Biochemist: The target is a Rieske domain-containing protein from Bacteroidota: MNKNSHLILFIILLNLCCNKDEFNFPDTNVNFFIYPNNPSSEGLHFPGGTLNIEGGVNGIIIFHDYLDNYIAYDRACTNNPLLSCEQVNLDTESVNILKCNCCPSNYLIFDGSVVNGPAQNSLKRYNTSFDGIVLRIFN

The starting minibinder is: DEEEELELIMLIMGILPSIKSLIELIKEIKKNNPDGDEQTKRKIRRIEAIIRELIEVLIELIEKLLQ

Predicted structure:
């Protein structure tokens, strides 16, 4: 009986356990073109408004901020972003707050940071570029 | 002109409740965490920075109205 074979197998098994996927936020491709001034983008016409679009992990929310920038977040709540119910919406009762549908987490719309848990990570923010006509949202 | 003035007034009226809400949020955070750990202090500083940016926008809008 060779005890070195069991030790070698055990060491191999330990090294195989270290190759886990990331659990914080799923990877997805995002590359969208939005015309913020078109009628279909009414929520983006003025600073302070929002528009929801399909895409990303669980939808995308676009915020037209008071500095005349566009900020895009994935709507997946970072508490458990793989669950479809874990989706943020603009809170109707609290100005500036994005609230998760199925947990108590909420976020500040200005930077996506957690205001109240259980979530511990900010919303996934996508890159944006705007040329005055076309808004690009990408990662 | 009058249409530009109305738009500036409407932006000012939109931004003021946002600033007030952020101030109330800071008060609530301080009330709930009176001794404040470092994570709470960072959260407050982040909100204060946003308030400062919004106040700068507000001042710019008022200056445009006075012009």

Structural biologist: All structures and shifts in binding here are predictions, not measurements.

Biochemist: The first step changes the binder from L to F at position 22 and E to Y at 53. The leucine rests on target F110, and the glutamate grazes target L67. Is the pair tolerated without loss of affinity?

Structural biologist: No, predicted affinity falls sharply. No reliable bound arrangement emerges, so crowding by the rings is only a guess.

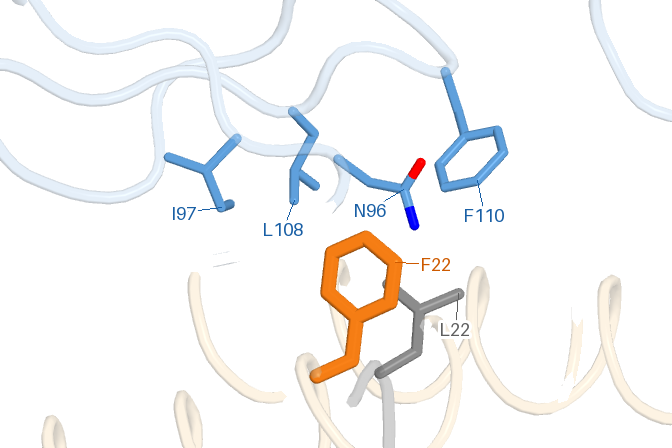
L to F at position 22, old side chain gray and new orange, with target N96, I97, L108 and F110 in blue. Throughout, dashed lines are the polar contacts of just the one model drawn; the description keeps to bonds found in a majority of the models.

Biochemist: Next come S to V at position 18, S to D at 21 and V to R at 57. The serines hydrogen-bond to target N96 and the V95 backbone, respectively; the valine meets L67. This would impair recognition. True?

Structural biologist: Not true; predicted recognition improves, making this the baseline. Binder V18 nestles against target Y66 and F110, while the aspartate only brushes N96. The arginine keeps L67, bonds to Y66's backbone and forms a salt bridge with D68. Together these gains probably outweigh the lost hydrogen bonds, including one from binder G14.

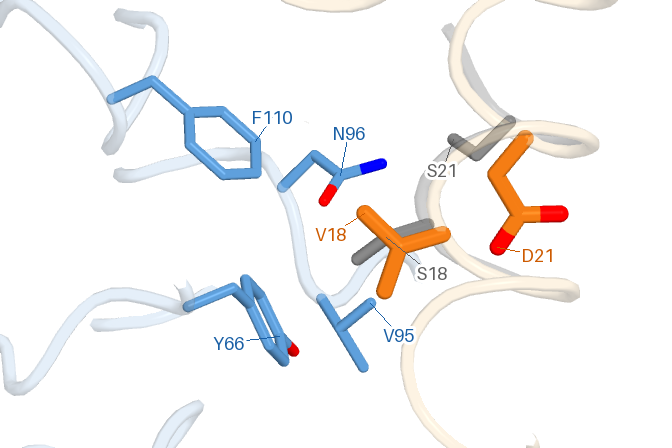
S to V at position 18 and S to D at 21, with target Y66, V95, N96 and F110.

Biochemist: Take L to M at position 22, L to F at 25 and L to S at 54. Between them, these leucines cover target Y66, N96, F110 and V115. Does association weaken or strengthen?

Structural biologist: It weakens greatly in the prediction, with no dependable placement. Serine may strip away hydrophobic packing, but no change is isolated.

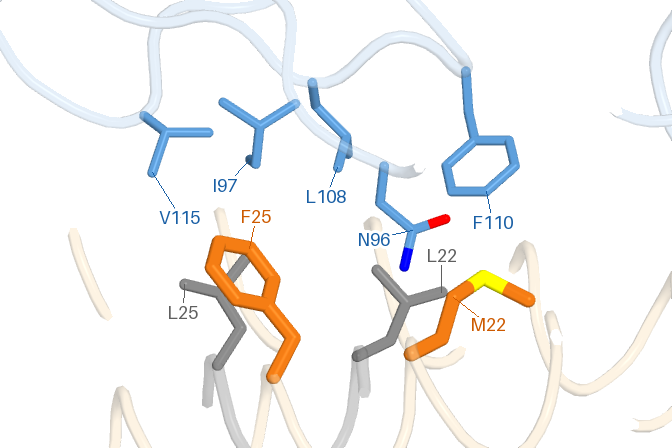
L to F at position 25 and L to M at 22, with target N96, F110 and V115.

Biochemist: Are V to L at position 18 and L to R at 54 tolerated? Both original residues touch target Y66 and F110.

Structural biologist: No, much predicted affinity is lost. Position 18 leaves target F110, and the arginine leaves Y66 while pairing with D65. A salt bridge apparently cannot replace a snug fit against both rings.

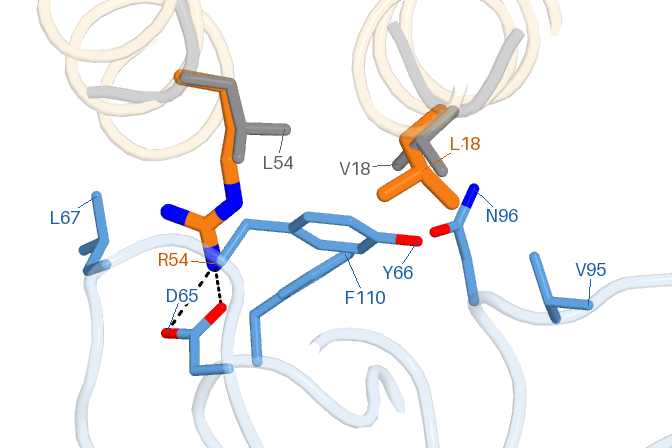
V to L at position 18 and L to R at 54, with target D65, Y66 and F110.

Biochemist: Consider V to I at position 18, R to L at 57 and L to F at 66. The valine touches target Y66 and F110, the arginine Y66 through D68, and the leucine nothing consistently. Recognition would suffer. True?

Structural biologist: True, predicted recognition suffers badly. Positions 18 and 57 keep only target Y66, binder L54 loses target F110, and the phenylalanine stays unengaged. Lost packing and charge pairing could both contribute.

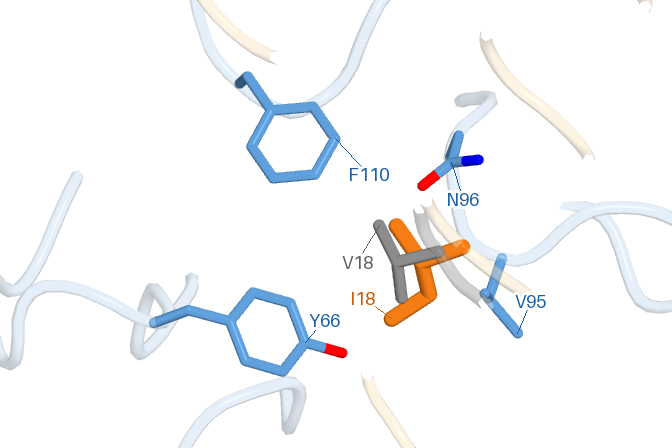
V to I at position 18, with target Y66, V95, N96 and F110.

Biochemist: Now R to L at position 57 replaces that same arginine, alongside D to S at 37 and E to H at 48, where nothing steadily touches the target. Weaker or stronger association?

Structural biologist: Weaker, as modelled. The leucine meets target Y66 without arginine's polar bonds, and binder L54 again loses target F110. The other two remain unengaged, so losing arginine is the likely cause.

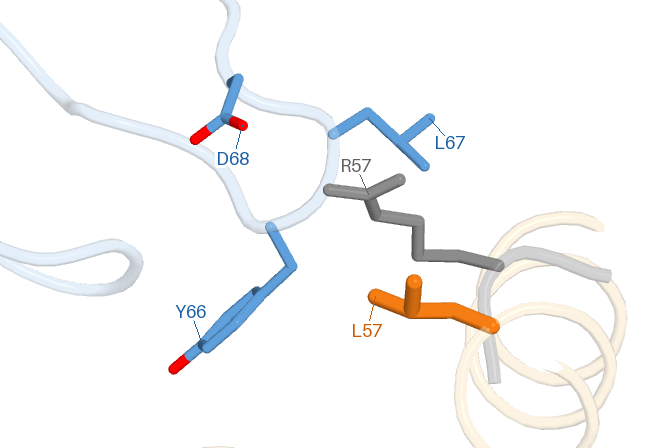
R to L at position 57, with target Y66, L67 and D68.

Biochemist: What about L to R at position 11, which lies against target P47, with L to F at 66, which has no steady partner? Is affinity preserved?

Structural biologist: Yes, predicted affinity even improves, and both join the baseline. The arginine keeps target P47 and adds a salt bridge to D68. That probably explains the gain, since the phenylalanine makes no lasting contact.

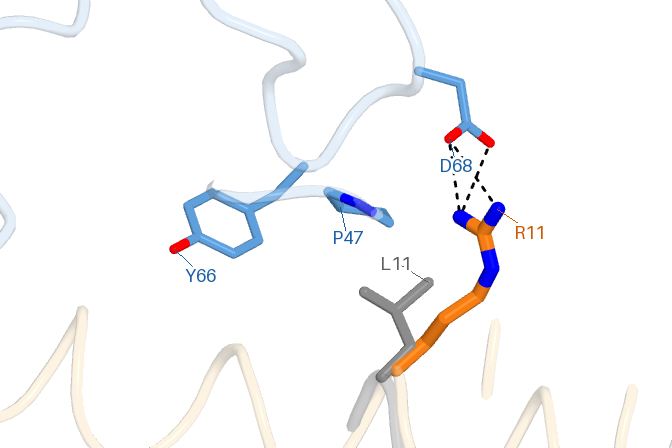
L to R at position 11, with target P47, Y66 and D68.

Biochemist: Then K to A at position 27, without a steady contact, and E to Q at 53, which skims target L67. These would impair recognition. True?

Structural biologist: Not true; predicted recognition stays about level, and the baseline stands. Neither replacement holds onto the target, suggesting these charges matter little.

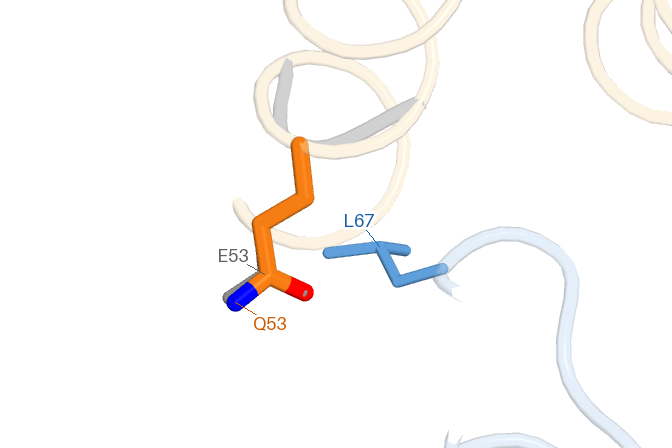
E to Q at position 53, with target L67.

Biochemist: Do I to V at position 15 and R to F at 57 weaken or strengthen association? The isoleucine touches target Y66; the arginine engages Y66, L67 and D68.

Structural biologist: They are predicted to weaken it. Valine keeps target Y66 and phenylalanine keeps L67, but the arginine's bonds vanish and binder R11 slips off target P47. Again, hydrophobic contact at 57 seems insufficient.

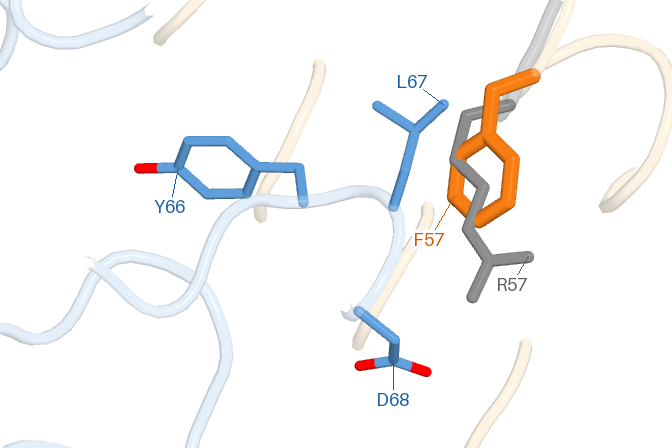
R to F at position 57, with target Y66, L67 and D68.

Biochemist: Are K to Y at position 43 and I to Q at 47 tolerated? The lysine hydrogen-bonds to target V115's backbone, and the isoleucine just reaches L108.

Structural biologist: No, computed affinity drops steeply. Without a trustworthy bound structure, contacts cannot explain why.

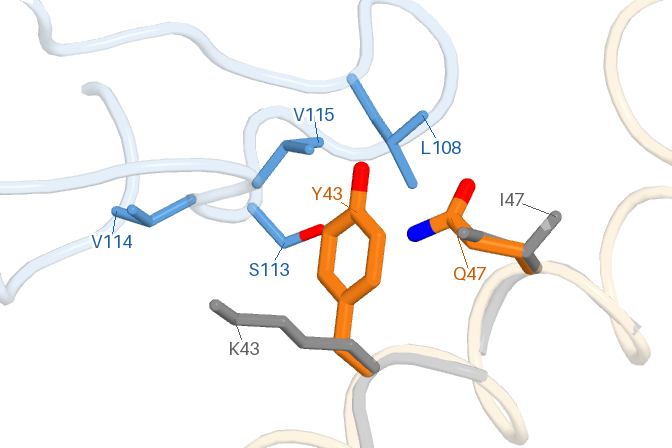
K to Y at position 43 and I to Q at 47, overlaid on the earlier pose, with target L108, S113 and V115.

Biochemist: Suppose K to Y at position 43 replaces that V115-bound lysine again, with V to W at 18, between target Y66 and F110. Recognition would be impaired. True?

Structural biologist: True, severely so in the prediction. Tryptophan reaches target F63, Y66 and V95, and tyrosine bonds to S113, but binder positions 18 and 22 both lose target F110. The added bulk may displace neighbouring contacts.

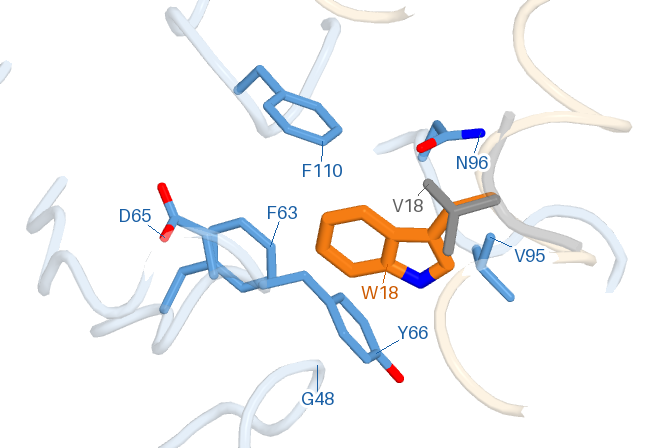
V to W at position 18, with target F63, Y66, V95 and F110.

Biochemist: Next are R to E at position 11, D to E at 21 and R to Y at 46. The first engages target P47 and D68, the second brushes V95 and N96, and the third bonds to S113. Does association weaken or strengthen?

Structural biologist: Predicted association weakens greatly. Position 21 gains hydrogen bonds to target S94 and V95, and tyrosine meets L108 and D111, but position 11 loses its salt bridge. Removing positive charge near target aspartates plausibly hurts.

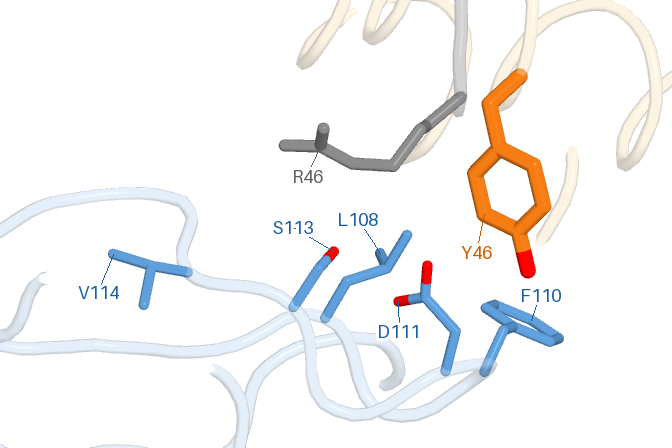
R to Y at position 46, with target L108, D111 and S113.

Biochemist: Are G to T at position 14 and L to I at 25 tolerated? The glycine grazes target Y66; the leucine skims I97, L108 and V115.

Structural biologist: Yes, and predicted affinity rises, giving a new baseline. Threonine settles against target Y66 and isoleucine against I97. Binder D21 gains hydrogen bonds to target S94 and N96, though binder R46 loses its bond to S113. The beta-branched side chains may fill loose spots, but neither earns sole credit.

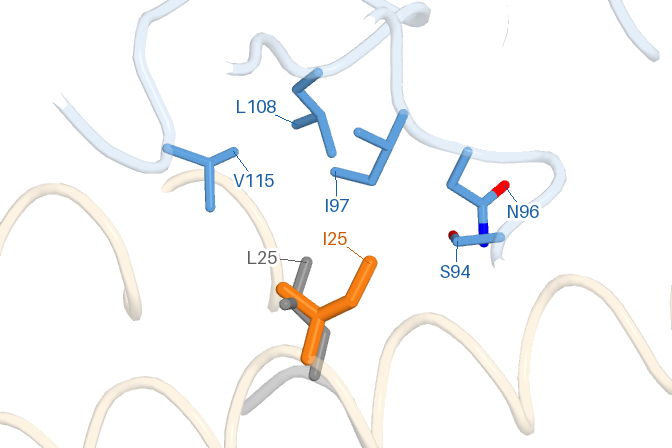
L to I at position 25, with target I97, L108 and V115.

Biochemist: Take R to F at position 11, which engages target P47 and D68, and E to Y at 53, which rests on L67. Recognition would suffer. True?

Structural biologist: True, the predicted loss is large. Both rings find packing, but target D68 loses its salt bridges, and binder T14 and I15 leave target Y66. The rings apparently cannot compensate.

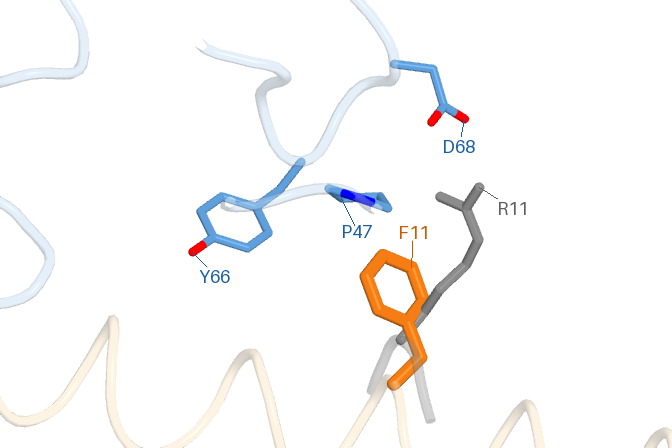
R to F at position 11, with target P47, Y66 and D68.

Biochemist: How about I to W at position 25, K to Y at 43 and I to V at 47? These contact target I97, V115 and L108, respectively. Weaker or stronger?

Structural biologist: Much weaker, by prediction. Tryptophan spans all three, but tyrosine lacks the backbone bond, valine scarcely reaches target L108, and binder D21 loses target S94. Every variant with tyrosine at 43 fares badly, though it never comes alone.

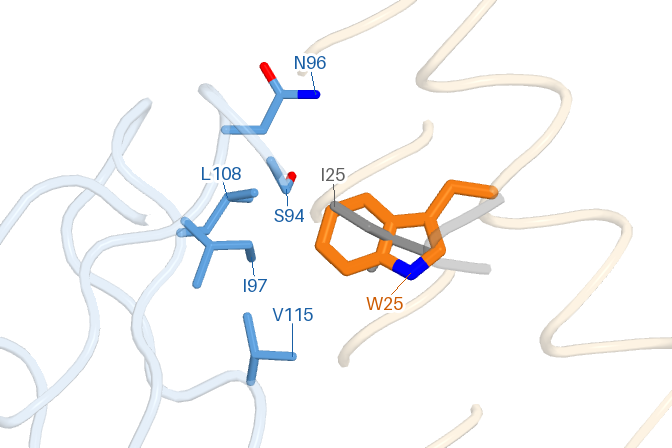
I to W at position 25, with target I97, L108 and V115.

Biochemist: Are I to A at position 15 and R to E at 46 tolerated? The isoleucine touches target Y66; the arginine pairs with D111 and leans on S113.

Structural biologist: No, predicted affinity falls heavily. Alanine and binder T14 both lose target Y66, while glutamate sits near negatively charged D111. Lost packing and repulsion probably combine.

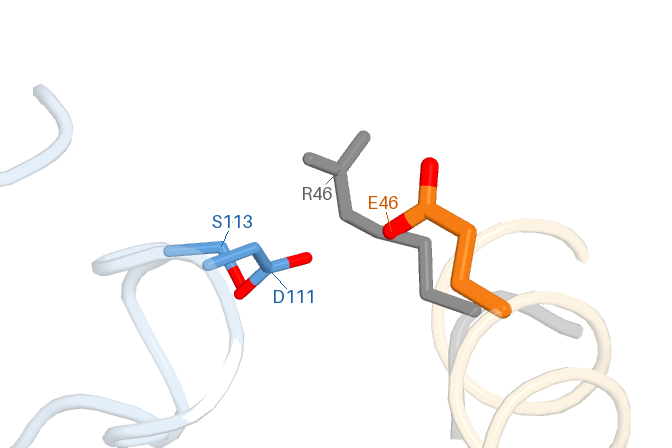
R to E at position 46, with target D111 and S113.

Biochemist: Which design comes out best?

Structural biologist: The baseline carrying R11, T14, V18, D21, I25, R57 and F66, predicted to bind far better than the start: DEEEELELIMRIMTILPVIKDLIEIIKEIKKNNPDGDEQTKRKIRRIEAIIRELIERLIELIEKLFQ

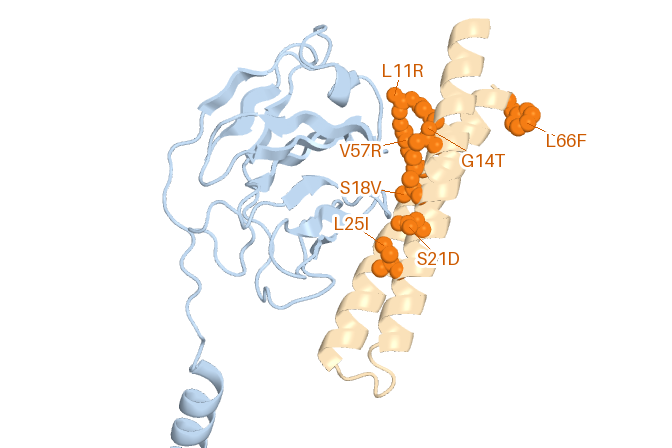
The final complex, target pale blue and binder pale orange, with side chains that differ from the start as orange spheres.

Biochemist: So what does this target want from a binder?

Structural biologist: The predictions favor modestly sized side chains around target Y66 and F110: threonine at 14 and aliphatic residues at 15, 18, 22, 50 and 54, with valine at 18. Isoleucines at 25, 29 and 47 extend that packing to target I97, V115 and L108.

Around this core, they favor arginines at 11 and 57 for target D68 and at 46 for D111, lysine at 43 for the V115 backbone, and a hydrogen-bonding residue at 21 for S94 and N96.

Since changes come in groups, individual preferences are inferred. Still, the predictions argue against aromatic bulk at the interface positions tried, polar residues at 47 or 54, and negative charges facing the target's aspartates.